# A helical minibinder for a DUF3450 protein from Agarivorans

A tyrosine, with an oily ring and a polar tip, sat among the nonpolar side chains of a largely helical site on the target, a DUF3450 domain-containing protein from Agarivorans. The starting binder laid two helices, joined by a loop, along this surface. All structures and binding effects here were predicted rather than measured, and may be mistaken.

Target sequence: MRRYLLLTILALISLSTNANQSIEQQLQRQALNQQSQQRIDDLDAKRQQASQQTRGVKQQLALVEQYNQHLGAMVAQQQQELSQLQQDIASLDDTEQQALPLVHSMLQELKLFITQDLPFLQQQRLQSIARLELLLDRADVSLAEKYRQVLEAYQIEMEYGESIAAYQGPLAEQQVNYFRLGRTAWYYQTLNGHTSALWDPKQKQWQALNQADNLALGDALAIAWQQQAPRLLSLPLNQLKQGATNANP

Starting binder: MDKDIEEIIELLKDLPKMVKKFIEIFRSGPYDDKELKKALKRLEKLVDDFEEKLKKFKKKKKKKKK

Folding the sequences together gives this model.
């Protein structure tokens, strides 16, 4: 009968249970250490993500700042261009005040040239100058238009010296055919073709033409109005001092 | 606006050239009238005075650019 065998079996079971509790406590401590390490790793990952987001926002801010500096430079350039334009306008206004009286005087001299020239279309030419004189005083006419009109007036007057013209107009109480040869000769012929004259600028009177010259003037009028090609014609000229050369070859 | 200013500057240059051309045509032509010659001298003086005003305009524009 072995009472000692049951006591030894109970003691071995109790020792084995204590060893298992120590192993379980070690495993539980390792699990808690792993859980803390995972929390540290999660916090590091969140911090790295926040750092990446902050760098992205800083990069966007830098791009916006560069764009704002570019816009500031563009606005400054536009303001400089506007200031330059305002200065140009003010300089043109000052130039008008100083230069426009001289242009008025240039028109007065052109008017004097017309009064001393052969009196072809004289009233119409003088009326054109009178309209330009009034135009220069108008506030509703641009400065560019004023200058353009004066320039054109001088050009028109120069062109008379290089052209011929035939036109109808009054002489006393009748209509006649006028013929102008540049600025050198001015003629009329009656509408019936029987009578004609050349203007004498020295005596300021008409000098009657002979029958041969009257016929030549009739041909000159026909060439100026209706014929397809000009011919050489023999027309009388007044004797001018030096260079009265439109006489016959 | 800018077109109008540029057009005016061009016309300010062209007007004295046209009037000088007018003077030369009448001086080189067969005209020997004393009154015409006097008028051409007055017109030449007016052109010179006009060009002097343009030089002042150009100088003011250069100074303001600096």
């Amino acid at each position: 009968m072995r009472r000692y065998l049951l006591l030894t079996i109970l003691a071995l079971i109790s020792l084995s249970t204590n060893a298992n509790q120590s192993i379980e406590q070690q495993l539980q401590r390792q699990a808690l250490n792993q859980q803390s390490q995972q929390r540290i790793d999660d916090l590091d990952a969140k911090r790295q993500q926040a750092s990446q987001q902050t760098r992205g926002v800083k990069q966007q801010l830098a791009l916006v700042e560069q764009y704002n500096q570019h816009l500031g430079a563009m606005v400054a350039q536009q303001q400089q261009e506007l200031s330059q334009l305002q200065q140009d306008i003010a300089s043109l206004d000052d130039t008008e005040q100083q230069a426009l009286p001289l242009v008025h005087s240039m028109l007065q001299e052109l008017k004097l040239f017309i009064t001393q020239d052969l009196p072809f279309l004289q009233q119409q030419r003088l009326q054109s100058i009178a309209r330009l004189e009034l135009l220069l005083d108008r506030a509703d006419v641009s400065l560019a238009e004023k200058y353009r009109q004066v320039l054109e007036a001088y050009q028109i007057e120069m062109e008379y010296g290089e052209s011929i013209a035939a036109y109808q107009g009054p002489l006393a109480e009748q209509q006649v055919n006028y013929f102008r040869l540049g600025r050198t000769a001015w003629y009329y012929q009656t509408l019936n073709g029987h009578t004609s004259a050349l203007w004498d600028p020295k005596q300021k009177q008409w000098q009657a033409l002979n029958q041969a010259d009257n016929l030549a003037l009739g041909d000159a009028l026909a060439i100026a109005w209706q014929q397809q090609a000009p011919r050489l014609l023999s027309l009388p000229l007044n004797q001018l001092k030096q260079g009265a050369t439109n006489a016959n070859p | 606006m800018d077109k109008d200013i540029e057009e005016i500057i061009e016309l300010l240059k062209d007007l004295p050239k046209m009037v000088k051309k007018f003077i030369e045509i009448f001086r080189s032509g067969p005209y020997d009238d004393k009154e015409l010659k006097k008028a051409l001298k007055r017109l030449e003086k007016l052109v010179d005075d006009f060009e002097e005003k343009l030089k002042k305009f150009k100088k003011k524009k250069k100074k303001k650019k600096k």

That tyrosine was the target's Y147. Binder positions ran from 1 to 66, and every higher number here belongs to the target. Each variant was built on the current lead, the best design up to that point, and compared with it.

## F26->M/L46->A

Predicted binding was much weaker with F26->M/L46->A than for the starting design. F26 had rested against target R183, and L46, in the second helix, against S105 and M106. Losing both an aromatic ring and leucine's bulk may have removed too much nonpolar surface, but no reliable pose emerged to show this.

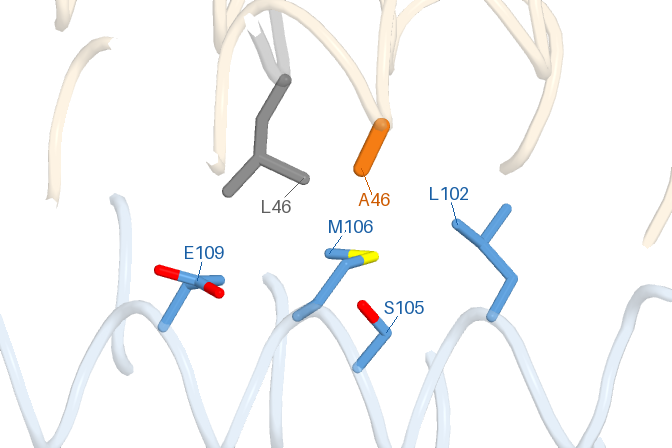
L46->A near target L102, S105, M106 and E109, with the old side chain gray, the new one orange and the target's residues blue. Each close-up shows one of several predicted models, with close polar atoms joined by dashes; only those that persist from model to model count as bonds in the text.

## I9->N/L46->G

I9->N/L46->G was expected to reduce affinity. Position 9 only grazed target L92 with either side chain, while glycine at 46 gave up the packing on S105 and M106. Glycine also tends to loosen helices. Still, this pair cost less than the one containing alanine, so the partner substitutions probably mattered too.

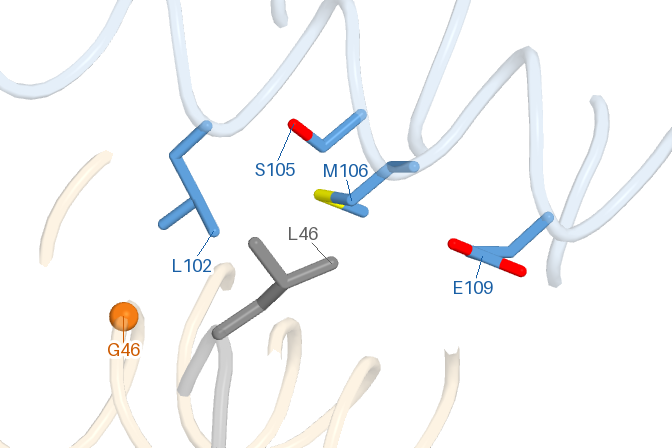
L46->G beside target L102, S105, M106 and E109.

## L15->I/R42->H

L15->I/R42->H was predicted to be beneficial and became the current lead. In the first helix, L15 had packed on target L151; in a shifted pose, I15 also reached L102, M106 and Y147. Isoleucine branches closer to the backbone, which may have suited this nonpolar patch. The gain came even though H42 lost arginine's salt bridge to E109 and made no lasting contact.

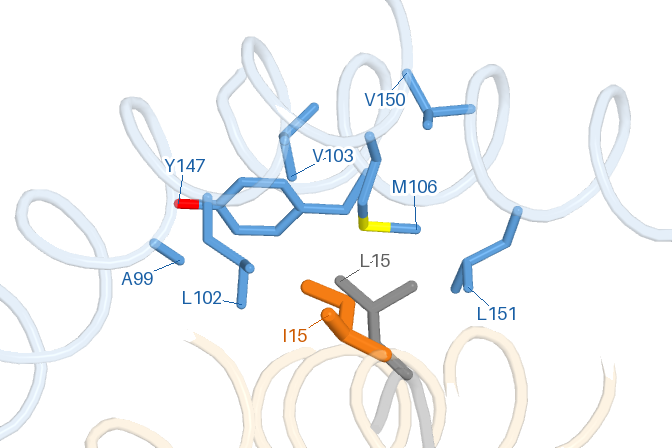
L15->I among target L102, M106, Y147 and L151.

## I8->S/Y31->S

A large loss of affinity was predicted for I8->S/Y31->S. I8 had lain against target L92 and E96, whereas serine touched A144 instead. In the loop, Y31 had packed on F113 and hydrogen-bonded to D117, and S31 held neither contact. Serine was probably too short to stand in for these larger residues.

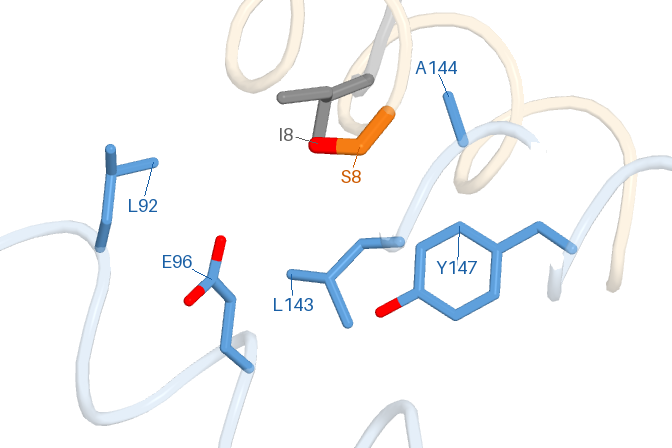
I8->S near target L92, E96, A144 and Y147.

## E35->M/K53->E

With E35->M/K53->E, predicted binding was weaker. M35 kept its contact with target L112 and added Q116, but E53 lost lysine's hydrogen bond to Q98 and only brushed its surroundings. Glutamate is shorter and cannot donate a hydrogen bond as lysine does, a possible cause. The pose also moved, separating I15 from L102.

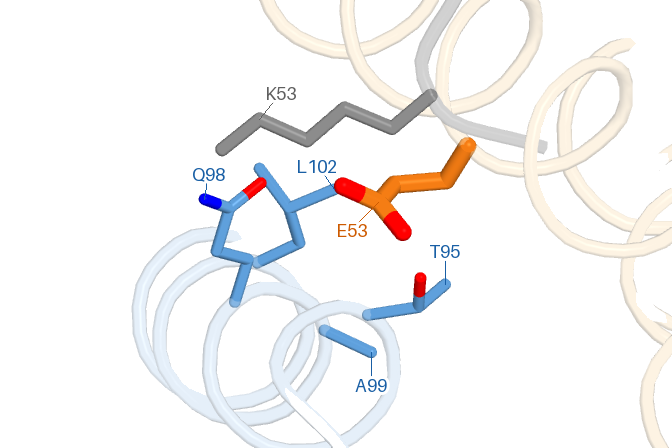
K53->E near target T95, Q98, A99 and L102, with the old binder laid onto the new pose.

## L11->V/L54->V

L11->V/L54->V was predicted to be strongly deleterious. Valine at 11 traded target A144 for Y147 while keeping R148, and position 54 lost a faint contact with T95. These modest changes did not readily explain so large an effect. Valine is less comfortable in a helix than leucine, so both binder helices may have suffered.

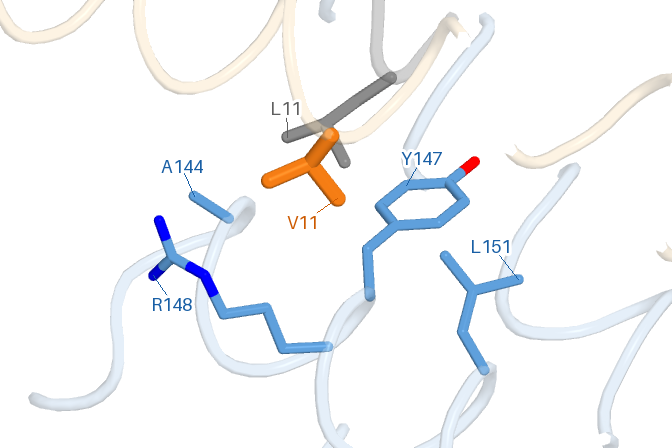
L11->V beside target A144, Y147, R148 and L151.

## L11->W/V19->W

Predicted affinity fell sharply with L11->W/V19->W, and the complex could not be modelled with confidence. L11 had sat against target A144 and R148, and V19 against M106. Two bulky indole rings may have crowded the first helix's binding face. Neither a smaller nor a larger residue at 11 had helped, though each came with a second substitution.

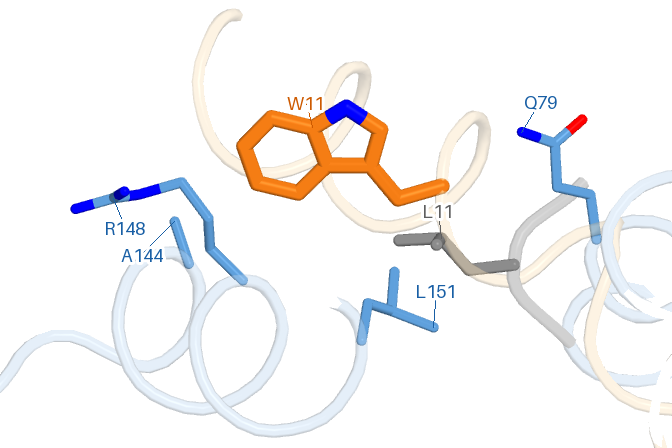
L11->W near target A144, R148 and L151.

## I5->M/F57->M

I5->M/F57->M was predicted to be neutral, and the current lead was kept. M5 retained target L92 and added D88, while M57 only skimmed S91 and L92, where phenylalanine had packed. Either this end of the interface tolerated flexible nonpolar side chains, or a gain offset a loss.

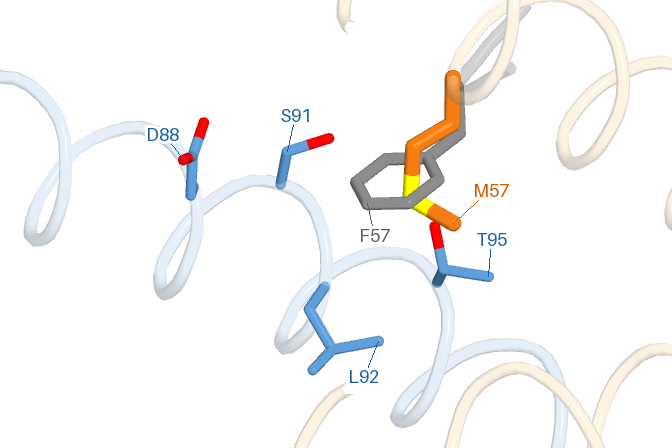
F57->M beside target S91, L92 and T95.

## L40->A/L46->A

L40->A/L46->A was expected to reduce affinity greatly. L40 had packed on target E109, whereas A40 met it through a backbone hydrogen bond. L46 touched the target only lightly in the current lead, so lost direct contact seemed an incomplete explanation. The leucines may also have braced the binder, since I15 and V47 both came away from L102.

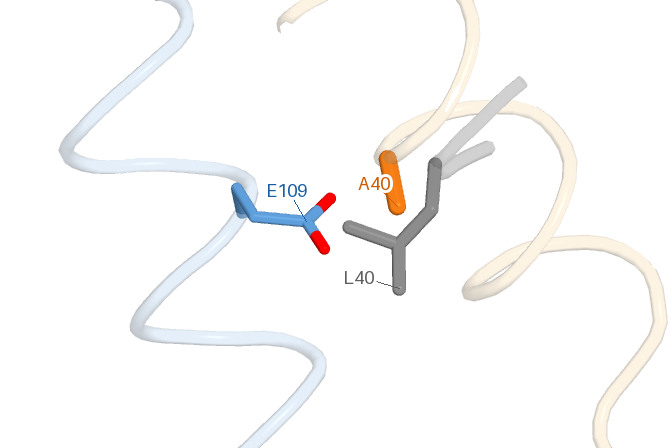
L40->A next to target E109.

## Y31->T/K64->N

For Y31->T/K64->N, predicted binding was far weaker, with no dependable pose. Y31 had engaged target F113 and D117, and K64, near the binder's C-terminus, had formed a salt bridge with D88. Threonine lacks tyrosine's reach and asparagine lacks lysine's charge, so both ends of the interface may have loosened.

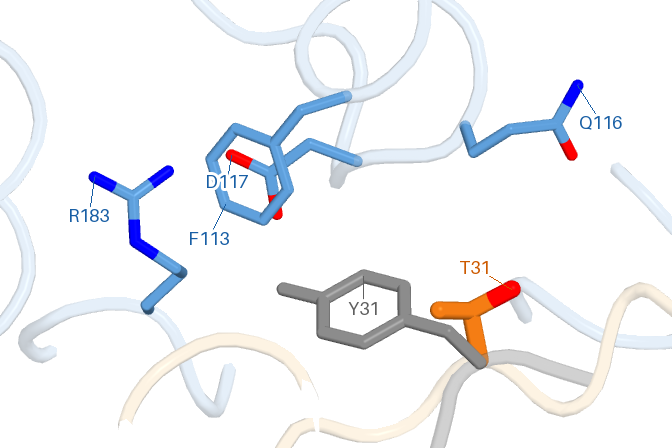
Y31->T near target F113, D117 and R183.

## L12->M/I25->V

L12->M/I25->V was expected to enhance affinity, and replaced the current lead, carrying I15 and H42 forward. M12 stayed on target Y147 but exchanged E96 for T95, while the smaller V25 drew back from M158. Methionine's flexible chain may have fitted better beside the tyrosine. The pose shifted too, bringing L11 onto Y147, so neither substitution could take the credit alone.

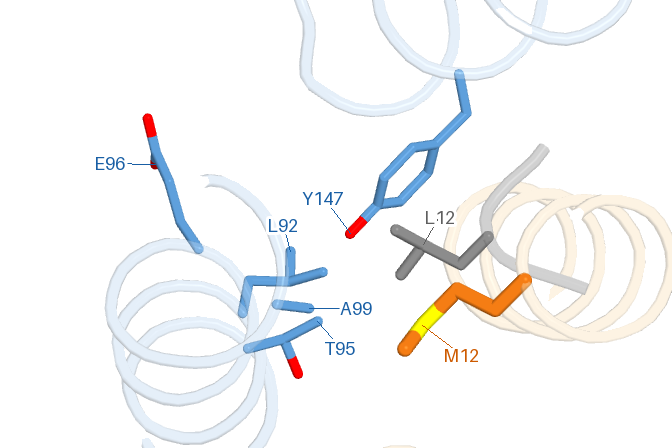
L12->M among target T95, E96 and Y147.

## G29->S/Y31->S

G29->S/Y31->S was predicted to be highly deleterious and yielded no trustworthy pose. In the current lead, Y31 hydrogen-bonded to target D117 and the backbone of R183, a reach serine was unlikely to match. G29 had no stable target contact, but glycine allows backbone angles that the loop may have needed.

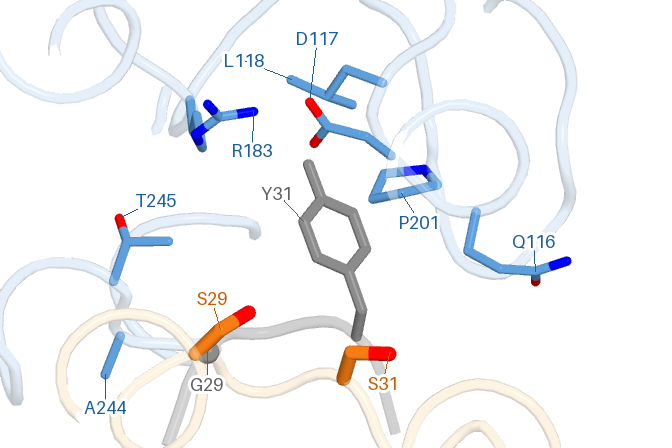
G29->S and Y31->S near target D117, L118 and R183, with the variant laid onto the earlier design's pose.

## K21->R/H42->R

Predicted binding was essentially unchanged by K21->R/H42->R, so the current lead stayed. R21 lay on target M158 as lysine had. H42 by now hydrogen-bonded to E109, and arginine replaced that bond with a salt bridge. Either residue apparently suited this glutamate, which suggested that the earlier gain from L15->I/R42->H owed more to isoleucine.

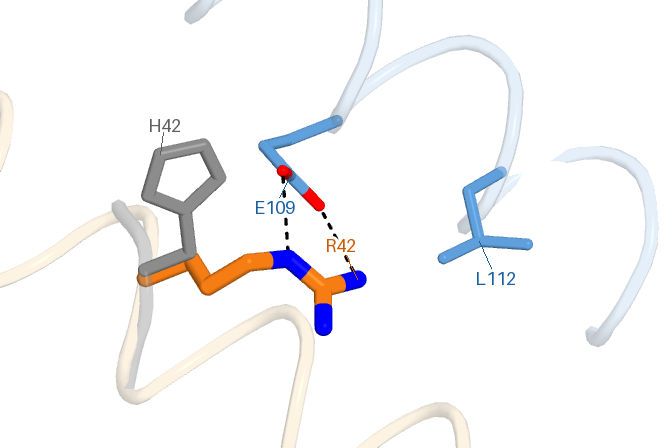
H42->R beside target E109 and L112.

## I15->L/F22->L

I15->L/F22->L was expected to weaken affinity severely, and its pose was uncertain. I15 had packed on target M106, Y147 and L151, and F22 on L110, F113, Y154 and M158. The starting design had held a pose with L15, so the loss of F22's broad, flat ring was the likelier main cause.

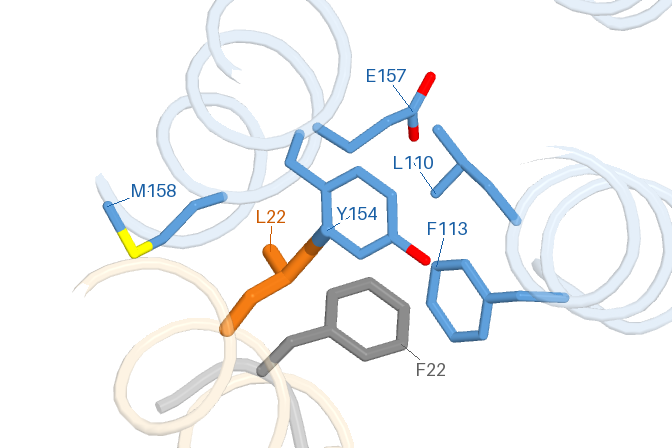
F22->L among target L110, F113, Y154 and M158.

## G29->S/H42->R

Predicted binding was much weaker for G29->S/H42->R. R42 again formed a salt bridge with target E109, while S29 just grazed K241 and neighbouring P30 met L240. Because H42->R had been tolerated alongside K21->R, suspicion fell on the serine. It may have reshaped the loop, although G29->S was never tried alone.

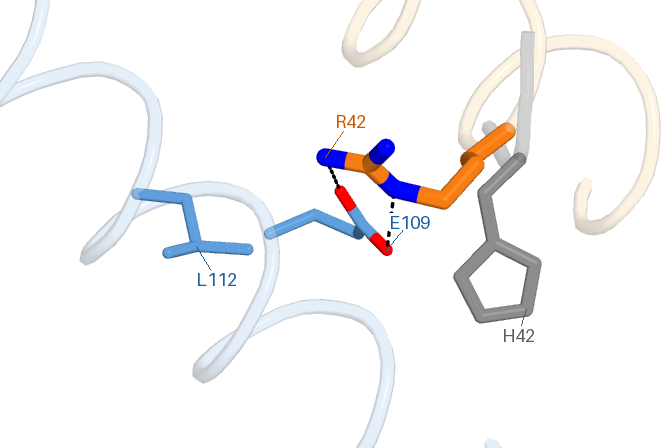
H42->R near target E109 and L112.

## D14->W/F50->M

A steep drop in predicted affinity followed D14->W/F50->M. Despite its size, W14 made less contact with target L151 than aspartate had. F50, in the second helix, had nestled among A99, L102, V103, M106 and Y147, but M50 kept only L102, and M12 lost its hold on T95 and Y147. Methionine probably could not fill the space the ring had occupied.

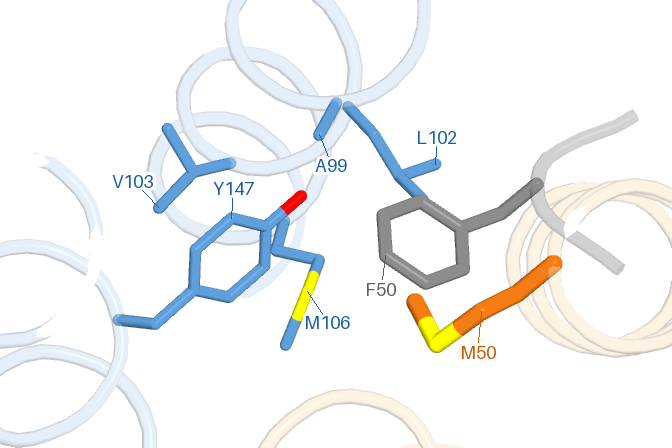
F50->M among target A99, L102, V103, M106 and Y147.

## I15->N/E35->G

I15->N/E35->G was predicted to be very deleterious, and no convincing pose was found. E35 had hardly touched target L112 and Q116, whereas I15 had lain against M106, Y147 and L151. A polar amide would find few hydrogen-bond partners in that oily patch, and glycine may also have destabilized the second helix.

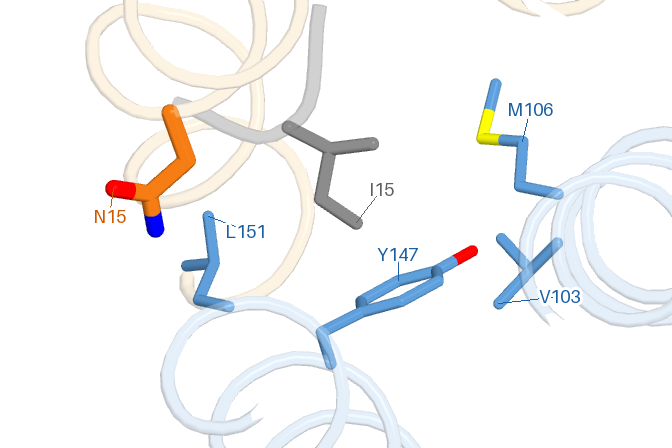
I15->N near target M106, Y147 and L151, with the variant laid onto the earlier design's pose.

## F22->Q/E35->K

F22->Q/E35->K was expected to reduce affinity substantially. In a shifted pose, Q22 hydrogen-bonded to target E109 and still touched Y154, but gave up L110, F113 and M158. K35 settled against L112. The new hydrogen bond apparently did not make up for the lost nonpolar packing, consistent with the earlier variant that had removed F22.

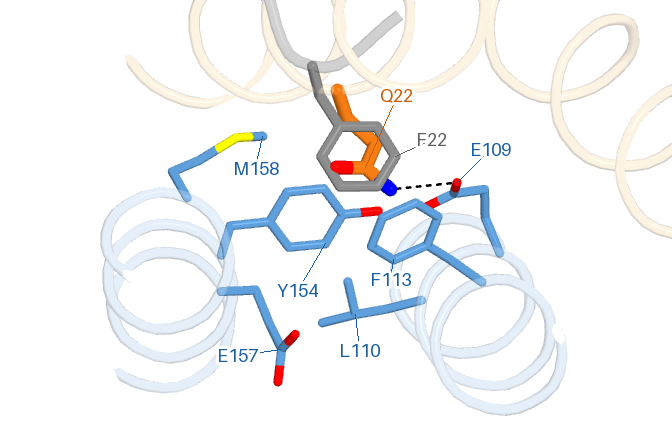
F22->Q near target E109, L110, F113, Y154 and M158.

## What this target wants from a binder

The best design carried L12->M/L15->I/I25->V/R42->H. Its predicted binding was much stronger than that of the starting design, and its interface was modelled with confidence.

Final binder: MDKDIEEIIELMKDIPKMVKKFIEVFRSGPYDDKELKKALKHLEKLVDDFEEKLKKFKKKKKKKKK

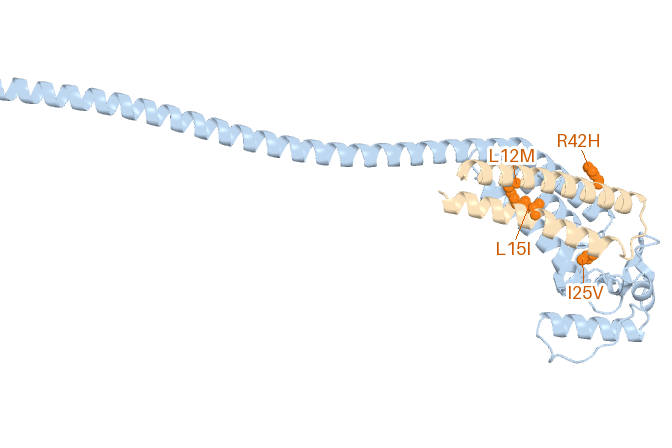
The whole final complex, with the target pale blue, the binder pale orange and the side chains that differ from the start as orange spheres.

The predictions favored a well-filled nonpolar centre, although paired substitutions left each position's share an inference. Around target Y147, the preferred binder residues were medium-sized hydrophobes, L11, M12 and I15, with I8 reaching toward L92. Aromatic rings were favored at 50, against L102, V103 and M106, and at 22, against L110, F113 and Y154. Leucines at 40 and 46 appeared worth keeping.

Toward the edges, the models favored tyrosine at 31 to reach target D117 and the R183 backbone, glycine at 29 in the loop, lysine at 53 beside Q98, and histidine or arginine at 42 facing E109. Methionines at 5 and 57 were tolerated together.

The predictions argued against shortening Y31, replacing the central rings, putting polar residues at 8, 15 or 22, or adding paired tryptophans at 11 and 19. What they favored was nonpolar side chains shaped to fit the target's helices, with hydrogen bonds and salt bridges around the rim.